Scientist: One target residue stands out: a phenylalanine held out on a loop, with a histidine before it and acids close behind. The target is the ribosomal subunit interface protein from Bacteroidota, perhaps only one domain of it.
Target sequence: MKVQMHSVHFDADQKLLDFIQKRLDKLETFYDRVTEGEVILKLNNKDGIANKTVEIKLLVPGATLFSQEDAPSFEAAADAASESLKRQITKHKEKILAH
The starting binder is a 63-residue minibinder with three helices.
Starting binder sequence: PPPSELEQYDRVFATLSGRTRRRLRRVMTRLANDRPVSPADQRFFVRVEREMDRRLRALRAAQ

In silico complex, binder last:
């Protein structure tokens, strides 16, 4: 899927961006109606130690889905956000089919 | 709601000196990519991020 990634005041390396892209491509295989994604990568300085935040927005027919997760690594945060989005996609499908 | 949190963070970041912004960005890039930072840079990051967090809270309280 087409994904725009934004890192807030730092340069994320390509390995991290590729990891996130692969996770979102797996969501597209789960639900092929996802059209676009937007990812925001942030550092959250909690207790003086950097913590990582991933926000993901997905465009689907009739809705925008959103997840925000914090974790010790961006990879872990992205995995948690992907799982949250899978649950939201399931609910979105059920809503469409029920009507 | 709109992504006003990012805009507020950008506003606070812009209040730092140019030297502080450049050093902070360099340190943040290393931390984000799990690369080592010197003890001096680690103390710098903690100090500046605490100050930014204070300014961010003050900005939000004024809204």
């Amino acid at each position: 899927m087409k994904v725009q990634m934004h890192s807030v005041h730092f340069d994320a390396d390509q390995k991290l961006l590729d990891f996130i892209q692969k996770r979102l491509d797996k969501l597209e295989t789960f639900y092929d109606r996802v059209t676009e994604g937007e990812v925001i990568l942030k550092l959250n300085n909690k207790d003086g130690i950097a913590n990582k935040t991933v926000e993901i927005k997905l465009l689907v027919p009739g809705a925008t889905l959103f997840s925000q997760e914090d974790a010790p690594s961006f990879e872990a945060a992205a995995d948690a956000a992907s799982e949250s989005l899978k649950r939201q996609i399931t609910k979105h499908k059920e809503k469409i089919l029920a009507h | 709601p709109p992504p006003s949190e990012l805009e507020q963070y950008d506003r606070v970041f812009a209040t730092l000196s140019g030297r502080t912004r450049r050093r902070l960005r360099r340190v943040m890039t290393r931390l984000a990519n799990d690369r080592p930072v010197s003890p001096a840079d680690q103390r710098f990051f903690v100090r500046v991020e605490r100050e930014m967090d204070r300014r961010l809270r003050a900005l939000r309280a004024a809204q």
How does it sit there?

Colleague: Every structure and every binding effect here is computed, not measured. In the model, the binder's helices cover the target loop from Val8 to Asp13, with His9 and Phe10 at its center, and reach strand residues such as Ile40, Lys42 and Leu43. Whether any of these designs really binds is unknown.

Scientist: Start beneath that phenylalanine. The first variant is alanine 32 to leucine, in the binder's helix 2. What does the alanine do?

Colleague: Ala32 nestles against the target's Phe10 and Phe74. With leucine, the variant is predicted to bind far more weakly, so the starting binder remains the working design. The model finds no reliable placement for the variant. Leucine is bulkier, and there may be no room for it between the two rings.

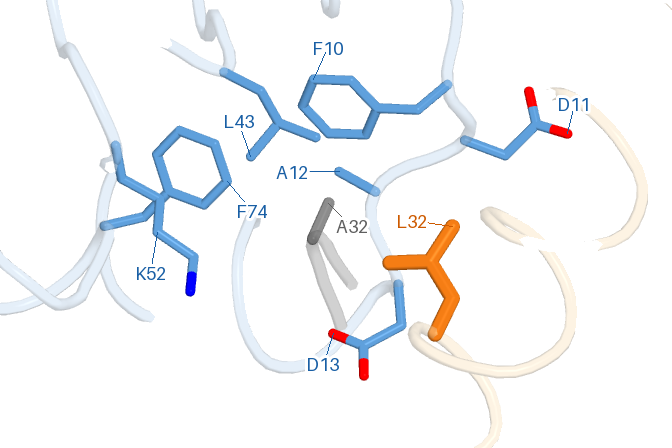
Close-up of alanine 32 to leucine, with the old side chain gray, the new one orange and the target's Phe10, Asp11, Ala12, Asp13, Leu43, Lys52 and Phe74 blue, laid onto the earlier design's pose. The close-ups each come from a single predicted structure, whose polar contacts are dashed; a bond that most other predictions lack is treated as absent in the text.

Scientist: Next is glutamate 5 to alanine, in helix 1. The glutamate forms a salt bridge with the target's Lys42. What follows?

Colleague: Predicted binding is reduced, and the substitution is not kept. Ala5 has no lasting contact with the target, and nearby Leu6 and Tyr9 lose their packing on Val8 and His9. Alanine has no charge to offer Lys42, which probably accounts for part of the drop.

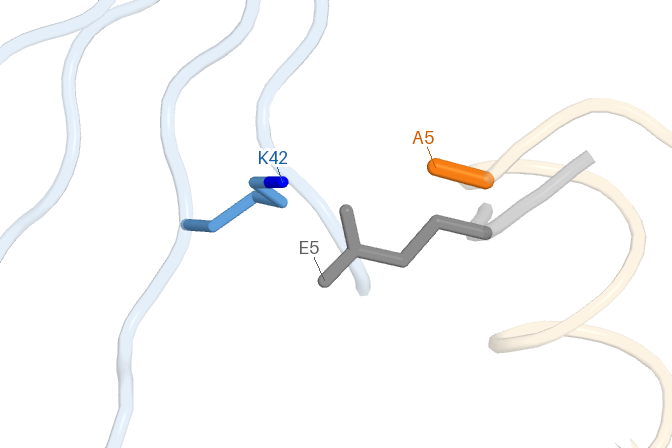
Close-up of glutamate 5 to alanine, with the target's Lys42.

Scientist: Now asparagine 33 to valine, at the end of helix 2. What is the asparagine holding?

Colleague: Its side chain hydrogen-bonds to the backbone of the target's Asp11 and Asp13, and it also lies against Ala12. The valine variant ranks far worse, and the working design stands. No trustworthy pose emerges. Valine is close in size, but its side chain cannot hydrogen-bond, so the likely cause is the loss of those bonds.

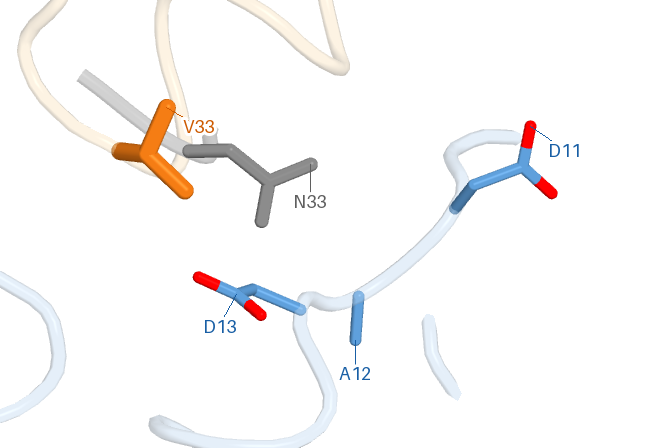
Close-up of asparagine 33 to valine, with the target's Asp11, Ala12 and Asp13.

Scientist: Leucine 6 to glutamine, back in helix 1. The leucine rests on the target's Val8 and Ile40. Does a polar side chain serve there?

Colleague: This variant is predicted to bind more weakly and is set aside. The model cannot place it with confidence, so there are no new contacts to read. A plausible reason is that glutamine's polar end is a poor partner for two greasy neighbors.

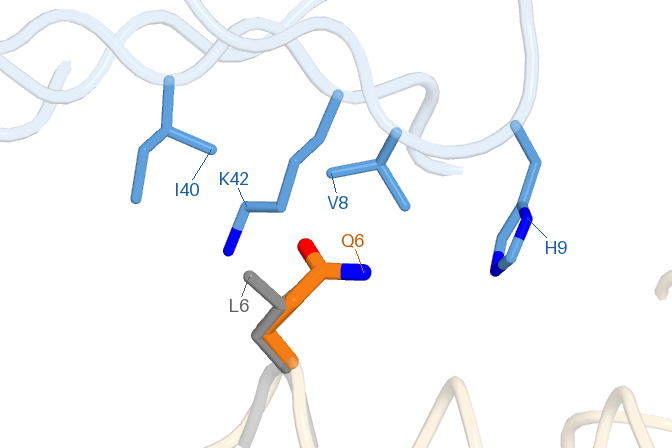
Close-up of leucine 6 to glutamine, laid onto the earlier design's pose, with the target's Val8, His9, Ile40 and Lys42.

Scientist: Arginine 25 to tyrosine, in helix 2. What does the arginine contribute?

Colleague: It lies against the target's His9 and little else. With tyrosine, predicted binding is improved, and this becomes the working design. Tyr25 covers His9, Phe10 and Asp11, and hydrogen-bonds to Asp11. Elsewhere, the binder's Arg35 gains a salt bridge with Asp13. Tyrosine offers both a ring for the aromatic neighbors and a hydroxyl for the acid, which may be why it suits this spot.

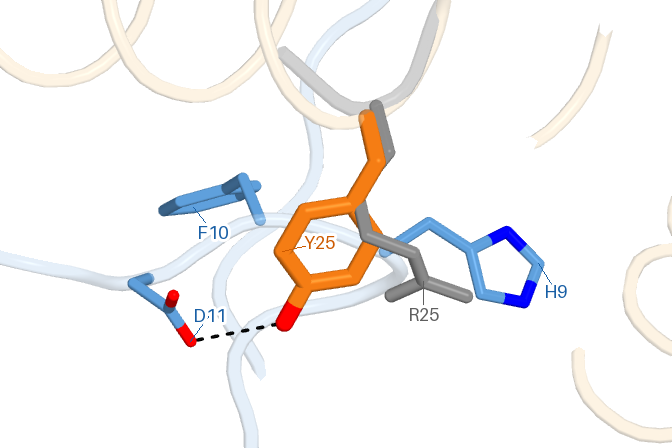
Close-up of arginine 25 to tyrosine, with the target's His9, Phe10 and Asp11.

Scientist: On that design, glutamate 49 to methionine, in helix 3. The glutamate packs against the target's Asn45. How does methionine fare?

Colleague: It ranks far worse, and the working design keeps Glu49. The model gives no dependable pose, and the contacts do not explain why.

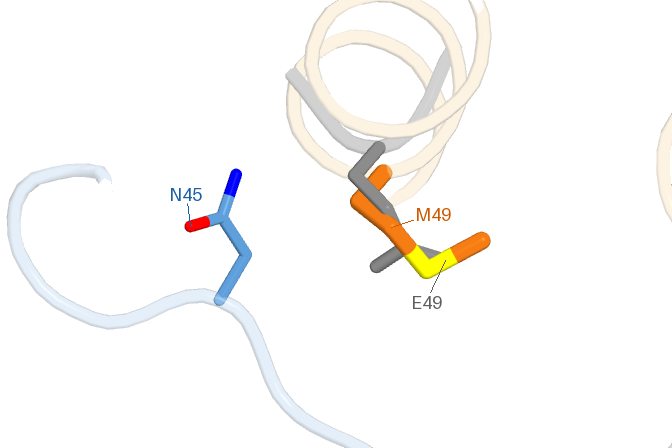
Close-up of glutamate 49 to methionine, laid onto the earlier design's pose, with the target's Asn45.

Scientist: Methionine 28 to lysine, in the middle of helix 2. What does the methionine touch?

Colleague: The target's His9 and Leu43. The lysine variant is predicted to bind more tightly, and it is carried forward. Lys28 still lies along Leu43 and now hydrogen-bonds to that residue's backbone. In helix 3, Gln42 gains a hydrogen bond to the backbone of Gly48, while Phe45 and Val46 pack on Ala50 and Gly48. Lysine probably helps by pairing a long, greasy stem with a polar tip, though the helix 3 contacts may share the credit.

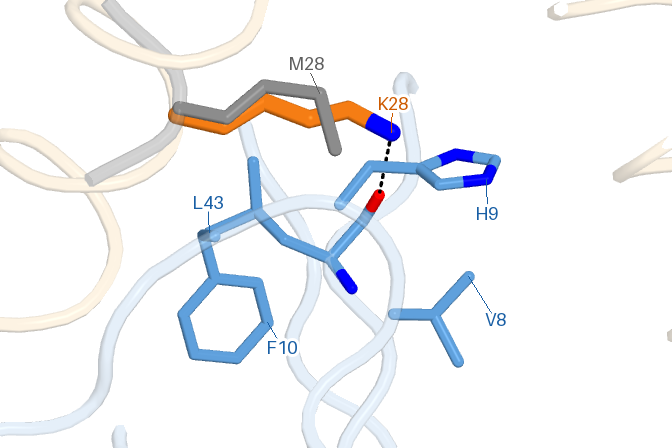
Close-up of methionine 28 to lysine, with the target's Val8, His9, Phe10 and Leu43.

Scientist: Aspartate 10 to glycine, in helix 1. The aspartate hydrogen-bonds to the target's His9. What does removing the side chain do?

Colleague: Predicted binding is essentially unchanged, so the working design keeps its aspartate. Gly10 only grazes His9. That hydrogen bond seems to add little by itself.

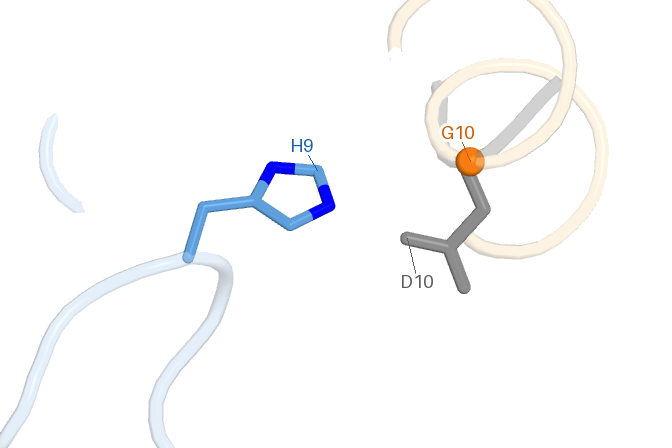
Close-up of aspartate 10 to glycine, with the target's His9.

Scientist: Leucine 31 to arginine, in helix 2. What is the leucine's role?

Colleague: It packs on the target's Leu43, and its backbone hydrogen-bonds to Lys52. The arginine variant ranks far worse and is dropped. The predicted placement is too uncertain to interpret. Arginine is larger and charged, so it is probably a poor replacement for a leucine facing another leucine.

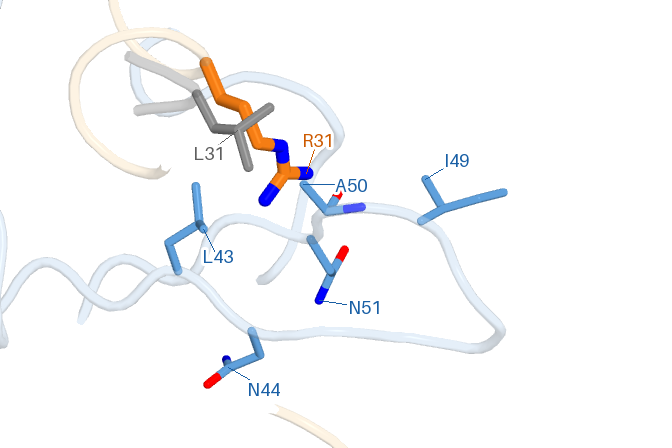
Close-up of leucine 31 to arginine, laid onto the earlier design's pose, with the target's Leu43, Asn44, Ile49, Ala50 and Asn51.

Scientist: Phenylalanine 13 to leucine, in helix 1. The phenylalanine sits against the target's His9. Is another greasy side chain enough?

Colleague: With leucine, predicted binding is reduced, and the phenylalanine stays. Leu13 still packs on His9, but the binder loses Leu6's contact with Val8 and the hydrogen bonds from Lys28 and Gln42 to the backbone of Leu43 and Gly48. The missing ring may matter beside His9.

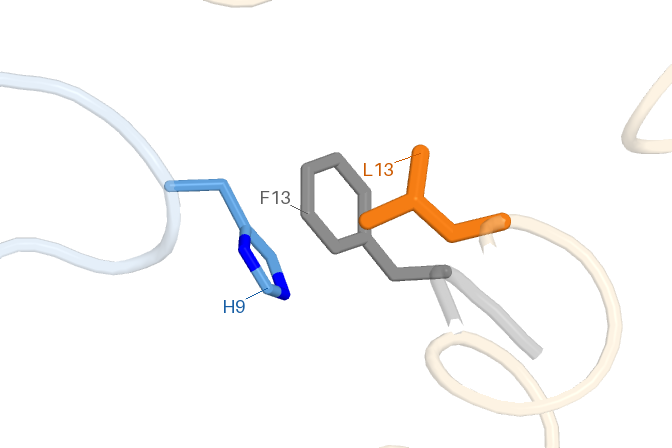
Close-up of phenylalanine 13 to leucine, with the target's His9.

Scientist: Phenylalanine 45 to tryptophan, in helix 3. What does the smaller ring cover?

Colleague: The target's Leu43, Asn45 and Ala50. The tryptophan variant ranks about level, and the working design is left as it is. Trp45 spreads further, onto Asn44 and Ile49. Lys28, however, trades its hydrogen bond to the backbone of Leu43 for one to the backbone of Val8, and Val46 leaves Gly48. The gains and losses may cancel.

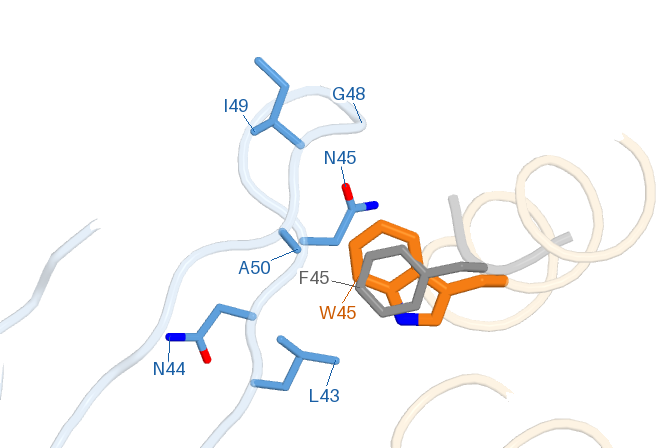
Close-up of phenylalanine 45 to tryptophan, with the target's Leu43, Asn44, Asn45, Gly48, Ile49 and Ala50.

Scientist: Back to position 13, with phenylalanine to methionine. The ring still lies on the target's His9. Does a longer, flexible side chain do its job?

Colleague: The methionine variant is predicted to bind more weakly, and Phe13 is retained. Met13 also reaches His9, but Lys28 loses its hydrogen bond to the backbone of Leu43. Leucine and methionine both keep the contact and lack the ring, which fits a preference for an aromatic side chain here.

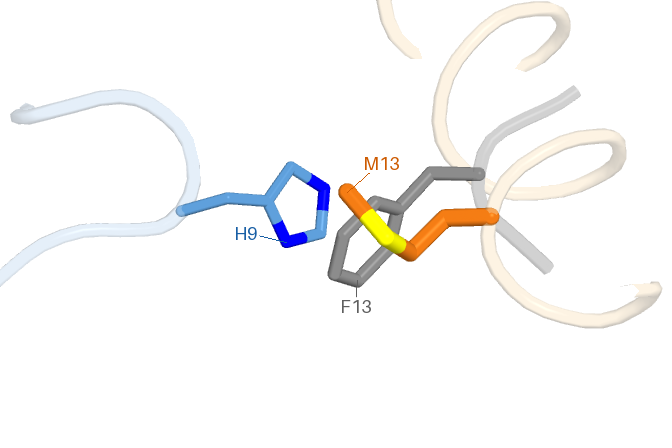
Close-up of phenylalanine 13 to methionine, with the target's His9.

Scientist: Glutamate 49 to methionine again, now with Lys28 in place. The glutamate still packs on the target's Asn45. Does the new setting matter?

Colleague: This time the variant ranks better, and it becomes the working design. Met49 packs on Asn44 and Asn45. Glu5 gains a salt bridge with Lys42, though it also lies near Glu55, which has the same charge. Leu6 moves from Val8 to His6, Tyr9 loses its packing on His9, and Lys28 loses its bond to the backbone of Leu43. Only position 28 differs from the earlier attempt, so the benefit seems to depend on context; the contacts do not show how.

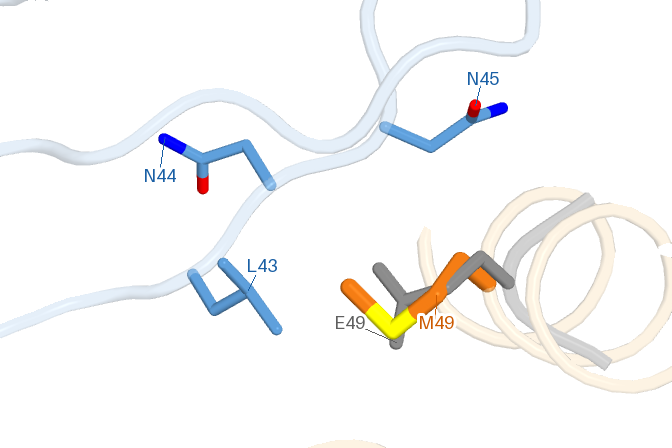
Close-up of glutamate 49 to methionine, with the target's Leu43, Asn44 and Asn45.

Scientist: Glutamine 42 to glutamate, in helix 3, is a small change in shape. What is at stake?

Colleague: The glutamine side chain hydrogen-bonds to the backbone of the target's Gly48. With glutamate, the variant is predicted to bind far more weakly, and Gln42 stays. No convincing pose comes out. The two side chains are nearly the same size, so the added negative charge is the likely culprit.

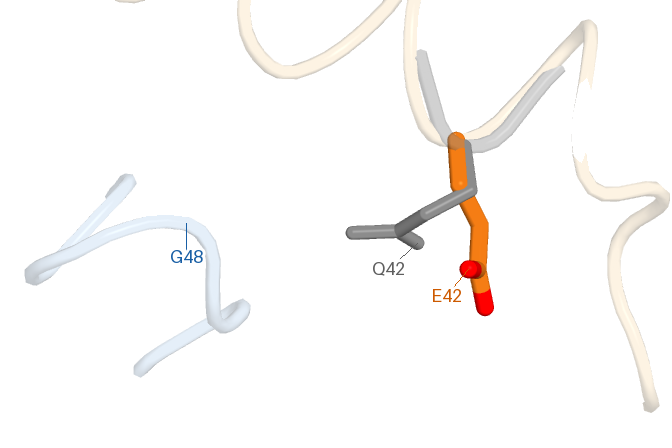
Close-up of glutamine 42 to glutamate, laid onto the earlier design's pose, with the target's Gly48.

Scientist: Arginine 50 to tyrosine, also in helix 3. The arginine makes only slight contact with the target's Asn45. Does a ring find more?

Colleague: Predicted binding holds steady, and the working design keeps its arginine. Tyr50 touches Asn45 just as lightly, so this position appears to sit at the edge of the interface.

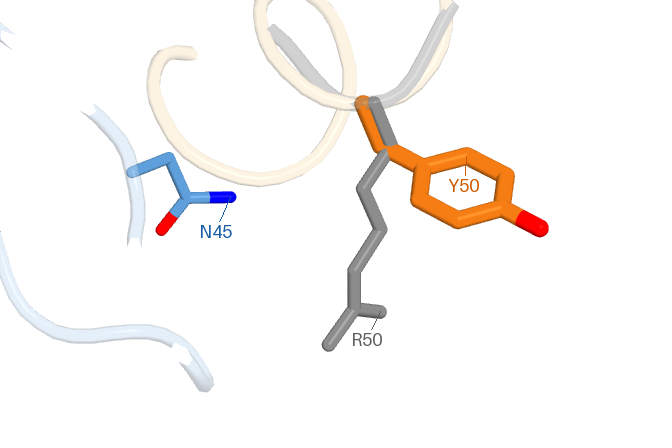
Close-up of arginine 50 to tyrosine, with the target's Asn45.

Scientist: Lysine 28 to alanine. What does the lysine touch by now?

Colleague: It hydrogen-bonds to the backbone of the target's Val8 and packs on Phe10 and Leu43. The alanine variant ranks worse, so the lysine remains. Ala28 merely brushes His9, Phe10 and Leu43. Tyr9 regains His9 but leaves Lys42, Leu31 comes off Leu43, and Gln42 loses its bond to Gly48. Alanine is probably too short, and it has no polar end.

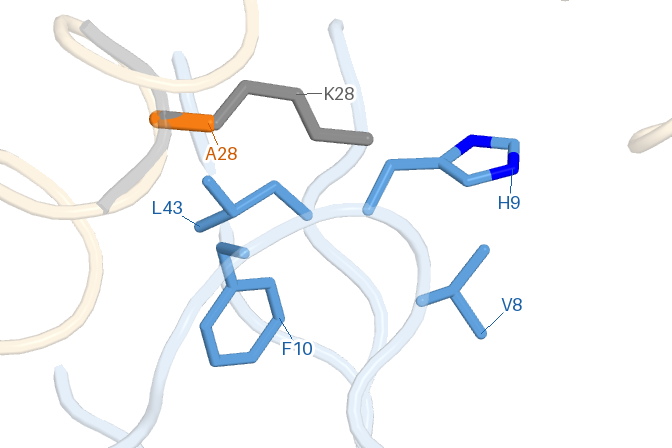
Close-up of lysine 28 to alanine, with the target's Val8, His9, Phe10 and Leu43.

Scientist: So which design stands at the end?

Colleague: The one with Tyr25, Lys28 and Met49. It is predicted to bind far more tightly than the starting binder, and its modelled interface is confident.
Final binder sequence: PPPSELEQYDRVFATLSGRTRRRLYRVKTRLANDRPVSPADQRFFVRVMREMDRRLRALRAAQ

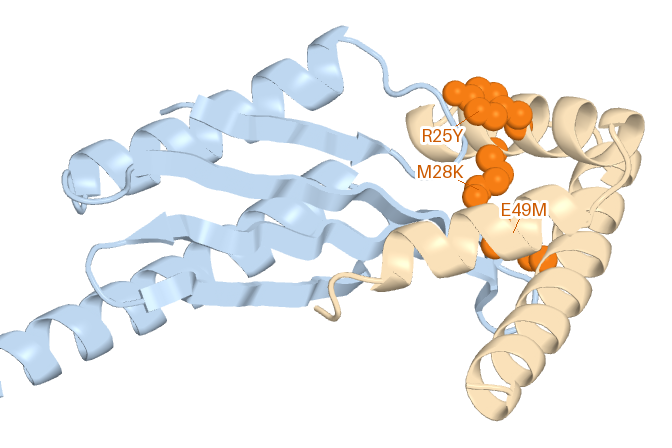
The whole final complex, with the target pale blue, the binder pale orange and the side chains that differ from the start shown as orange spheres.

Scientist: What does this target want from a binder?

Colleague: Around the loop, the predictions favor a tyrosine at 25 for His9, Phe10 and Asp11, an aromatic ring at 13 against His9, and a small residue at 32 between Phe10 and Phe74. They also favor asparagine at 33, where the side chain can bond to the loop's backbone.

Along the strands, they favor greasy side chains at 6 and 31, an acid at 5 for Lys42, and uncharged glutamine at 42 for the backbone of Gly48. Position 28 wants a long side chain with a polar end, since lysine outranks both methionine and alanine. Methionine at 49 is favored only alongside Lys28, so it should be tested in context.

Scientist: And what should be avoided?

Colleague: Bulk at 32, charge at 31 or 42, and side chains at 33 that cannot hydrogen-bond. Positions 10 and 50 tolerate the changes tried, as does 45 when one large ring replaces another, so they look like poor places to seek large gains.